Design review of a nanobody against a Zhouia lipocalin-like domain-containing protein

Target sequence: MPINKLPKSVLLFTTATLLSCNSNNLENKIAKDWQVTKMQRYVKVTSNGFAPMDIDISPKTSYNFKKDGKTEIITQLGSKMDGTWKNIDSTIIITAMGEKKSFKIDSISDTSMLLSSNTFKFYLRKKVQN

Starting nanobody: QVQLVESGGGLVQAGDSLTLSCAASGRTSSRYTLGWFRQHPGKEREFVASIQRRRRKTYYADSVKGRFTISRDDVKNMVYLQMNSLKPEDTAVYYCAALGVVDSALEFLFQDYWGQGTQVTVSS

Computed backbone of the complex, before any changes:
């Protein structure tokens, strides 16, 4: 429908749709192939609360977040899994293997991303093509 | 699957030393950060010590630093806890743990494995 012929409510719909489709610079930064390079777990240490502990992680572990909302996942042992992802505010929601997990984006740049959940922190770097 | 079997617990006197051992088995057991936790009667399980596979980085609870030493033998798939200068407050069931995931991606397929525990009793 031409914008010039529509009521204000239709124009607002068109404007919101365009802003929704084109305004999410964060989704553009997320939509890359990422390697998980470091993983930390918070463990309870006596009366002083929780402390971070580095957990071994394979350099094979990766997430390719595609612009169409699909993600290709390589696990620590090199197995491939398929899933979907969605960005809502500063959160990535990933659905795979019938489970849905939410991760807060603690930081993101063109080459690095830091994700967290209640228990873990994950350090990701953009995969370098050979 | 990872299986963990602890040994070396027992009754000792305050000031004594004791070594706990944990045999880890399973195809992927060598990929885990290995650790020890303990549970005092009526309390939640608490962290004692852990050691990474690749970098051998160790972590200790404040209550055991300087007294306890964790080590691992990847050829034998063993983890050890050397406990020196034992105190009555070290009395607990000690659990070996494999911390991490076998075939994970972030928190998908994440699984910790636990042994059955070994009792350590330190009398005054």
């Amino acid at each position: 429908m031409p914008i010039n012929k529509l009521p204000k409510s239709v124009l607002l719909f068109t404007t919101a749709t365009l802003l929704s489709c084109n305004s999410n610079n964060l989704e553009n930064k997320i939509a890359k192939d990422w390697q998980v390079t470091k993983m930390q777990r918070y463990v309870k240490v006596t009366s002083n609360g929780f402390a971070p502990m580095d957990i071994d992680i394979s350099p094979k572990t990766s997430y390719n977040f595609k612009k169409d909302g699909k993600t290709e996942i390589i696990t620590q042992l090199g197995s491939k899994m398929d899933g979907t992802w969605k960005n809502i505010d500063s959160t990535i929601i990933i659905t795979a293997m019938g489970e849905k997990k939410s991760f807060k984006i603690d930081s993101i740049s063109d080459t690095s991303m830091l994700l967290s959940s209640n228990t873990f922190k994950f350090y990701l770097r953009k995969k370098v093509q050979n | 699957q990872v299986q963990l079997v602890e040994s070396g617990g027992g009754l000792v006197q305050a000031g004594d030393s004791l070594t706990l051992s944990c045999a880890a088995s399973g195809r992927t057991s060598s990929r885990y950060t290995l650790g020890w936790f303990r549970q005092h009667p009526g309390k939640e399980r608490e962290f004692v010590a852990s050691i990474q596979r690749r970098r051998r980085k160790t972590y200790y609870a404040d209550s055991v630093k300087g007294r306890f030493t964790i080590s691992r033998d990847d050829v034998k798939n063993m983890v050890y806890l050397q406990m020196n200068s034992l105190k009555p407050e070290d009395t607990a069931v000690y659990y070996c743990a494999a911390l991490g995931v076998v075939d994970s991606a972030l928190e998908f397929l994440f699984q910790d494995y636990w042994g059955q525990g070994t009792q350590v009793t330190v009398s005054s």

The site lies mostly on the target's strands. It includes Val43 to Val45, a partly acidic stretch from Met53 to Asp56, a loop bearing Leu77, and an aromatic group of Tyr63, Phe103, Phe120 and Phe122. The starting binder meets the valines with framework Phe47, the acidic stretch mainly with CDR1 and CDR2, and the aromatics with CDR3. Numbering is sequential along each chain, without an antibody scheme. Every structure and outcome here is computed, and none rests on a binding measurement.

Each round alters the template, meaning the best design so far.

Round 1. Predicted binding by the Y59K, D112N variant trails far behind that of the starting design. Binder Tyr59 rests on target Met53 and Asp54 and hydrogen bonds to the latter's backbone, while binder Asp112 forms a salt bridge with target Arg41. The replacements remove a ring and a negative charge, and either loss could matter. The variant cannot be placed reliably.

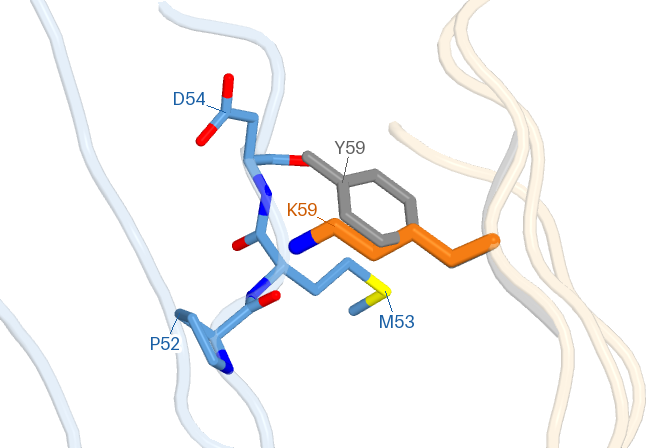
Y59K laid onto the earlier pose near target Pro52, Met53 and Asp54, with the old side chain gray, the new one orange and target residues blue. Here and below, any dashes link polar atoms that lie close in one sampled model; the description keeps to bonds found in a majority of the models.

Round 2. The computed verdict on L109M is that it changes little. Binder Leu109 touches target Met97, and methionine reaches target Met81 too, while the backbone of binder Val101 gains a hydrogen bond to target Gln76. These additions bring no clear benefit, so leucine stays.

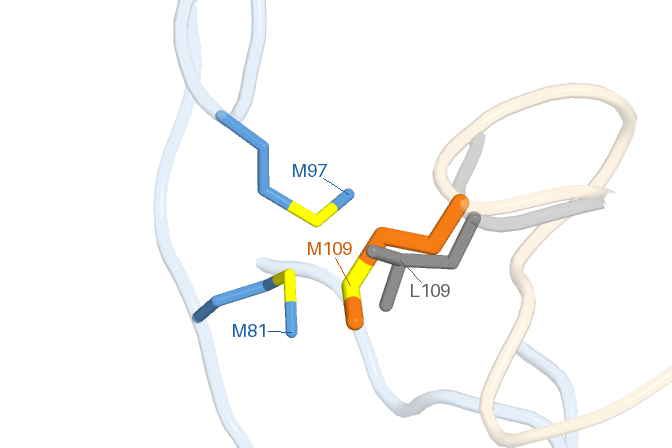
L109M beside target Met81 and Met97.

Round 3. For R31I, the prediction is weakened binding. Binder Arg31, in CDR1, lies against target Leu77. Isoleucine might seem a natural partner for leucine, but it may lack arginine's reach. With no dependable model of the complex, the cause stays open.

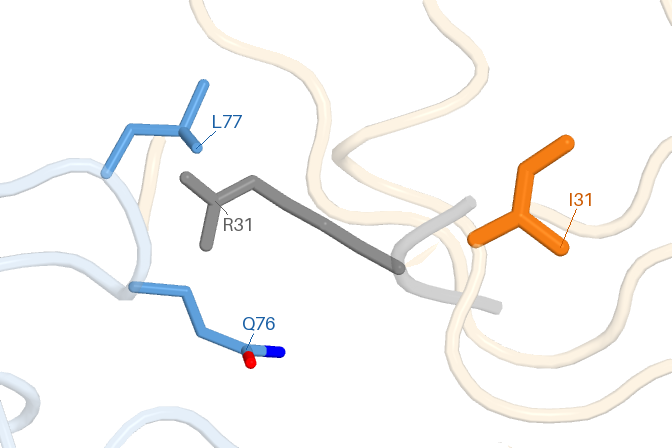
R31I laid onto the earlier pose near target Gln76 and Leu77.

Round 4. The T33S variant, set against the template, is modelled as a roughly equivalent binder. Binder Thr33, in CDR1, contacts target Ile55 and hydrogen bonds to both backbone and side chain of target Asp56. Serine only grazes this stretch, and binder Arg54 loses its bond to the backbone of target Ile57. The contacts do not explain why this costs so little. Threonine stays.

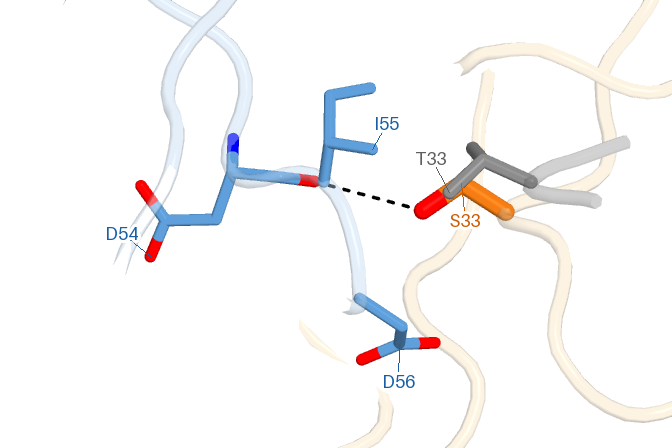
T33S beside target Asp54, Ile55 and Asp56.

Round 5. Expected binding by the L99N, D103E variant falls far short of the template's. In CDR3, Leu99 covers target Met53 and Ile55, and binder Asp103 hydrogen bonds to target Thr75 and the backbone of target Leu77. Asparagine may suit that nonpolar patch poorly, or the longer glutamate may overshoot its partners. No reliable pose emerges, and the two effects cannot be separated.

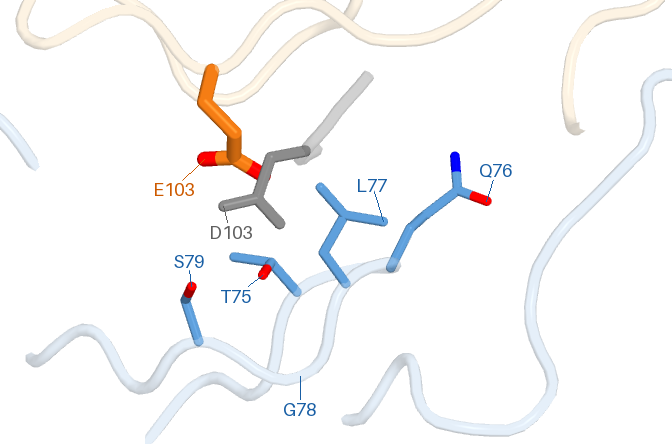
D103E laid onto the earlier pose near target Thr75 through Ser79.

Round 6. T33V is predicted to be detrimental. Valine keeps the shape of binder Thr33 but trades its hydroxyl for a methyl, and the variant's placement is uncertain. Since serine is tolerated without steady hydrogen bonds, the trouble may be a nonpolar group next to target Asp56 more than the loss of the bonds themselves.

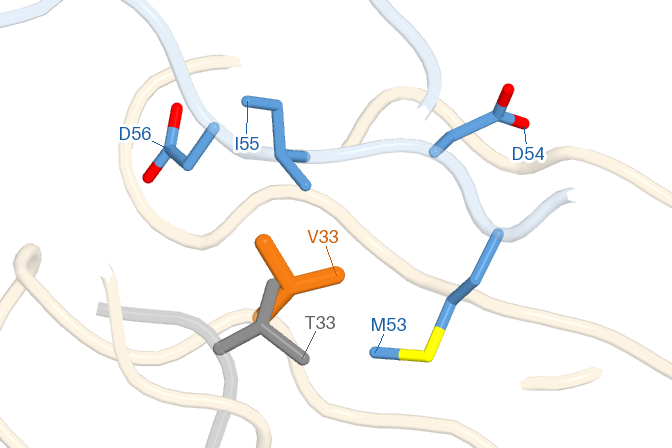
T33V with target Met53 through Asp56.

Round 7. For Q52L, the prediction is improved binding. Binder Gln52, in CDR2, lies along target Asp54 and Asp56. Leucine keeps both contacts and adds target Ile55, plausibly a better nonpolar fit. Binder Phe37 also meets target Val43, although binder Tyr59 gives up its bond to the backbone of target Asp54. Q52L enters the template.

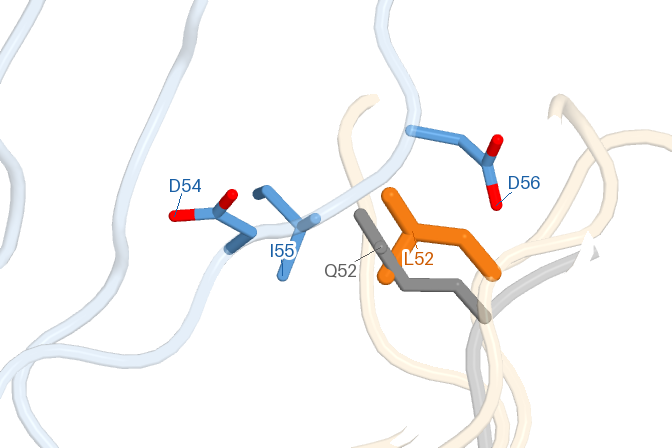
Q52L beside target Asp54, Ile55 and Asp56.

Round 8. The E107P, F108G variant is modelled as a stronger binder than the template. In CDR3, Glu107 hydrogen bonds to target Ser117 and touches target Phe120, whereas proline nestles among target Tyr63, Phe103, Phe120 and Phe122. Glycine gives up the packing of binder Phe108 around target Met81, Ile94 and Ala96, but binder Ala105 now reaches target Met81 and binder Leu106 reaches target Ala96. The loop seems to resettle, with a nonpolar ring among the aromatics and glycine perhaps easing the turn. Neither replacement is tested alone, and both are carried forward.

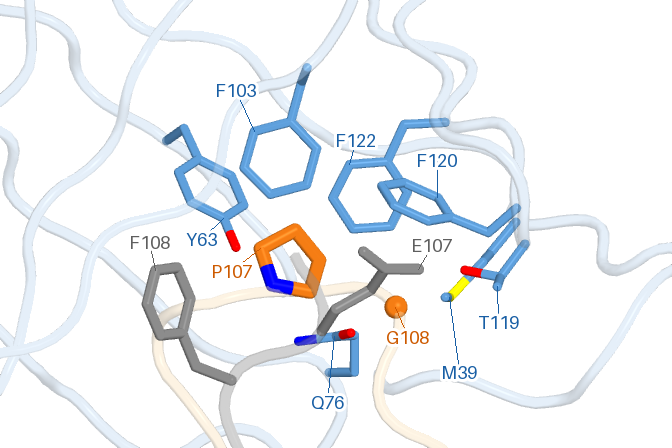
E107P and F108G among target residues including Tyr63, Phe103, Phe120 and Phe122.

Round 9. Computed binding by the P107A, F110Y variant lags far behind the template's. Alanine removes the ring that binder Pro107 sets among the target's aromatics. Tyrosine adds a hydroxyl to binder Phe110, which sits against target Met39, Arg41 and Ile55. Lost packing or an awkwardly buried hydroxyl could be responsible, but there is no trustworthy structure to consult.

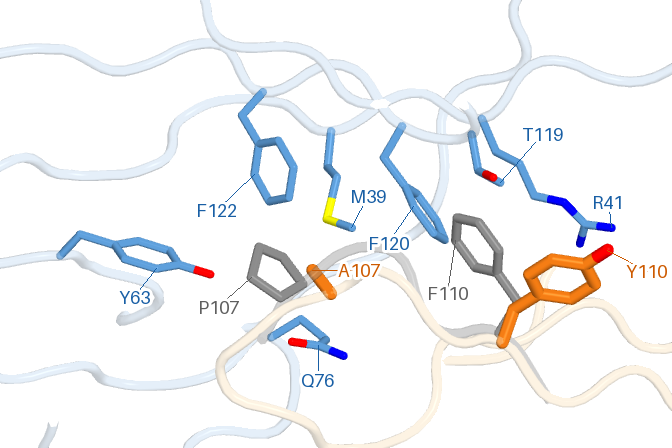
P107A and F110Y with target residues including Met39, Arg41, Tyr63 and Phe120.

Round 10. The computed verdict on L52M with L99V is strongly detrimental. Binder Leu52 lies along target Asp54 to Asp56, and binder Leu99 touches target Met53. Methionine is more flexible and valine shorter, so either could loosen the fit while remaining nonpolar. The variant's own contacts are unresolved.

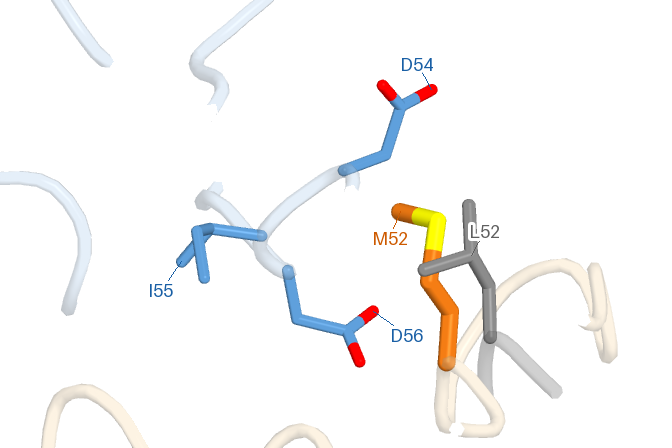
L52M with target Asp54, Ile55 and Asp56.

Round 11. For L109Y, predicted binding is weakened. In the current CDR3, Leu109 only brushes target Lys101. Tyrosine packs against that lysine, but the backbone of binder Arg54 loses its hydrogen bond to target Asp56. The bulkier ring may gain its local contact at the expense of CDR2.

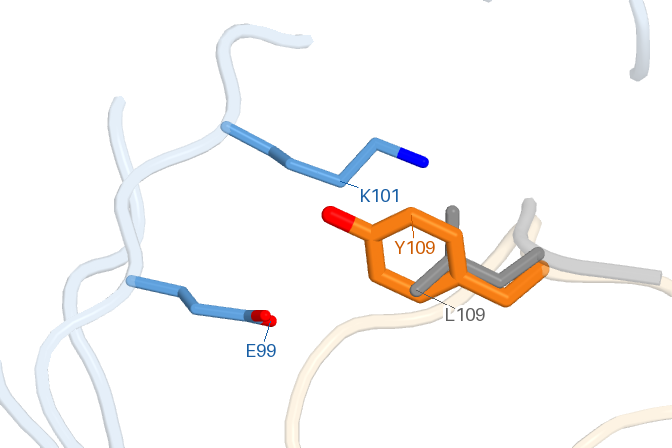
L109Y beside target Glu99 and Lys101.

Round 12. The A105P variant, set against the template, is expected to be a far stronger binder. Binder Ala105, in CDR3, touches target Met81 and makes a backbone hydrogen bond to target Tyr63. Proline keeps both and extends to target Ile73, Ala96 and Met97, while binder Val101 gains contact with target Ile55. The ring probably fills a hydrophobic recess and may also stiffen the loop. A105P joins the template.

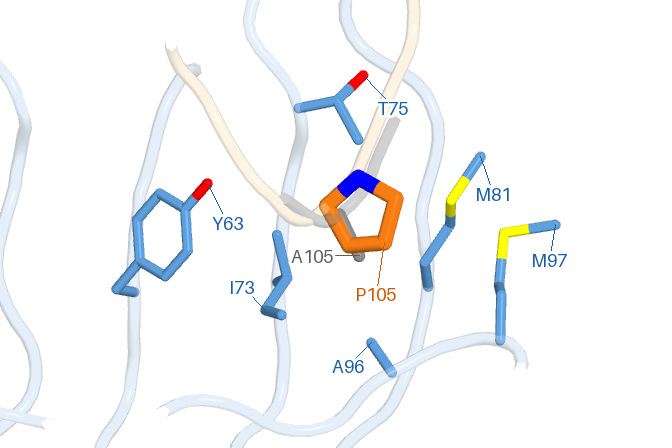
A105P among target Tyr63, Ile73, Thr75, Met81, Ala96 and Met97.

Round 13. Predicted binding by the L52I variant falls far below the template's. Binder Leu52 now contacts target Asp54 and Asp56, and isoleucine touches these plus target Ile55. However, the side chain of target Asp56 loses hydrogen bonds from binder Thr33 and from the backbones of binder Arg53 and Arg54. A new salt bridge to it from binder Arg31 evidently does not compensate. Branching close to the backbone may distort the way CDR2 cradles this aspartate.

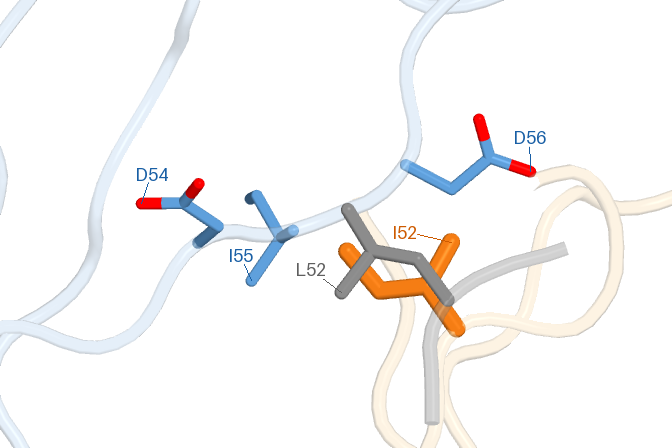
L52I beside target Asp54, Ile55 and Asp56.

Round 14. L99E with P107Q is computed to be severely detrimental. Binder Leu99 faces target Met53 and binder Pro107 faces the target's aromatic group, so both replacements bring polar groups to nonpolar surfaces. Shedding their water would probably be costly, though no convincing pose is found and neither replacement can be singled out.

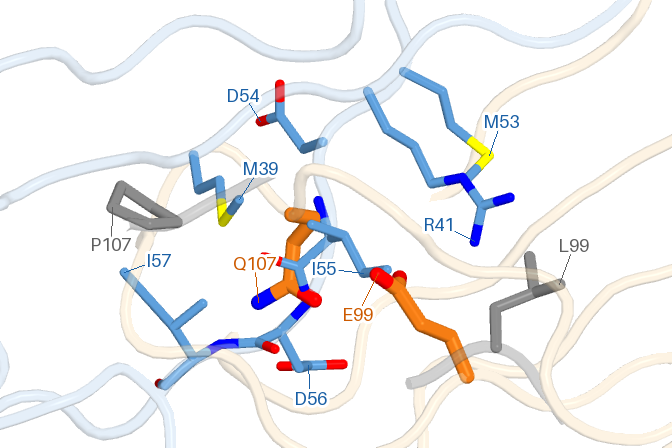
P107Q and L99E laid onto the earlier pose, with target Met39, Arg41 and Met53 through Ile57.

Round 15. For G100R, the prediction is greatly weakened binding. Binder Gly100, in CDR3, makes only glancing contact with target Arg41 and Ile55. Arginine may find no room there, be repelled by the target's arginine, or restrict a bend that glycine permits. The variant has no well-defined placement to distinguish these possibilities.

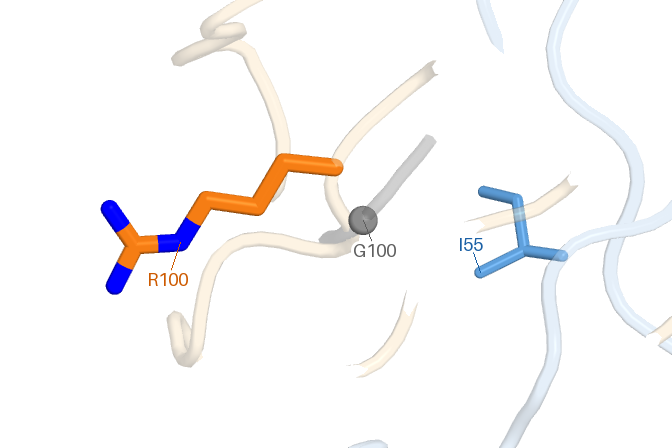
G100R near target Ile55.

Round 16. The D103Y variant is modelled as a far weaker binder than the template. Binder Asp103 hydrogen bonds to target Thr75 and Ser79 and leans on target Leu77, whereas tyrosine finds no lasting contact. The nanobody shifts, bringing its Val102 against target Gln76 and Leu77 but breaking the backbone bond between its Phe47 and target Lys44. A short carboxylate paired with the target's hydroxyls appears to help position the whole binder.

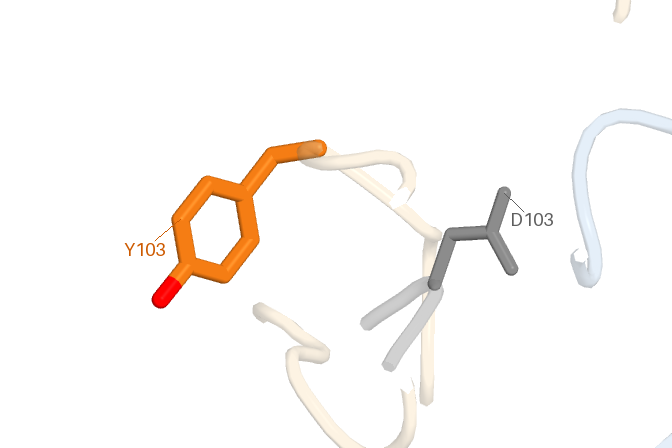
D103Y with the old binder laid onto the new pose and no target residue near enough to draw.

Round 17. Expected binding by the L106P, G108D variant trails the template's by a wide margin. Binder Leu106 contacts target Ile94, Glu99, Lys101 and Phe103, and proline retains much of this. Binder Gly108 has a backbone bond to target Thr119, which aspartate exchanges for a salt bridge with target Lys101. Although new hydrogen bonds form nearby, binder Pro105 loses its bond to target Tyr63 and its contact with target Ala96. Together the replacements may pull the loop out of its preferred shape.

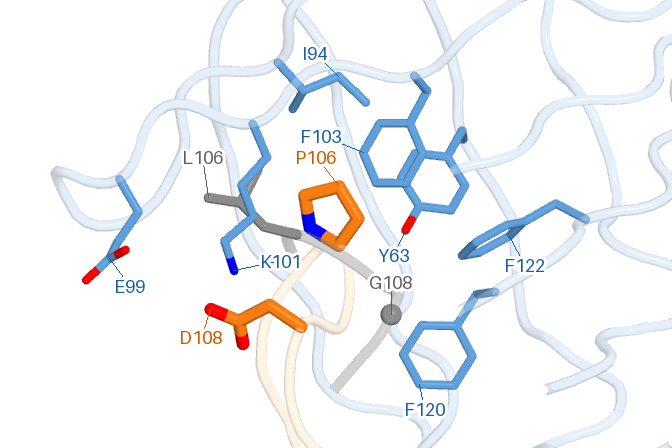
L106P and G108D among target residues including Tyr63, Ile94, Lys101 and Phe103.

The best design overall comes from round 12. It carries Q52L, A105P, E107P and F108G, has a confidently modelled interface, and is predicted to bind far better than the starting nanobody.

Final sequence: QVQLVESGGGLVQAGDSLTLSCAASGRTSSRYTLGWFRQHPGKEREFVASILRRRRKTYYADSVKGRFTISRDDVKNMVYLQMNSLKPEDTAVYYCAALGVVDSPLPGLFQDYWGQGTQVTVSS

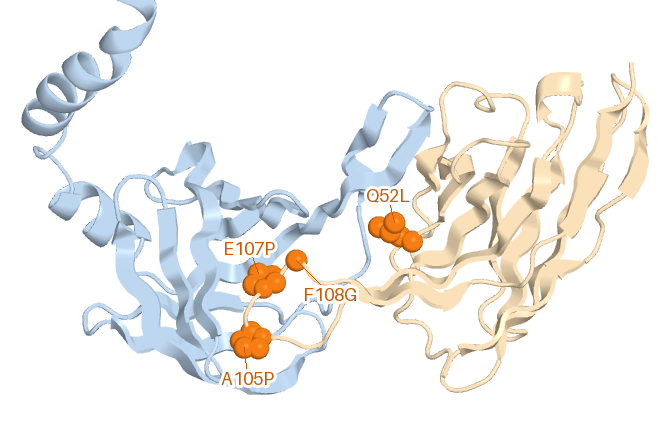
The whole final complex, with the target pale blue, the binder pale orange and side chains that differ from the start as orange spheres.

For this target, the predictions favor a CDR3 that presents compact nonpolar side chains: Pro105 against target Ile73, Met81, Ala96 and Met97, and Pro107 among the target's aromatics, supported by binder Leu106 and Gly108. They also favor leucine at binder position 52, a small hydroxyl-bearing residue at 33, and a CDR2 backbone that stays hydrogen bonded to target Asp56. Binder Asp103, Gly100 and Arg31 are best retained. Binder Tyr59, Leu99, Phe110 and Asp112 also look worth keeping, although they, like positions 106 to 108, are changed only in pairs. Framework Phe47 supplies packing and a backbone bond but is untested.

The predictions discourage branching near the backbone with isoleucine at binder position 52, the nonpolar valine at 33, and bulky replacements at 100, 103 and 109. Less certainly, they discourage polar side chains at 99 and 107. An added contact seems to help only when the hydrogen bonds around target Asp56 and the hydrophobic fit of CDR3 survive it.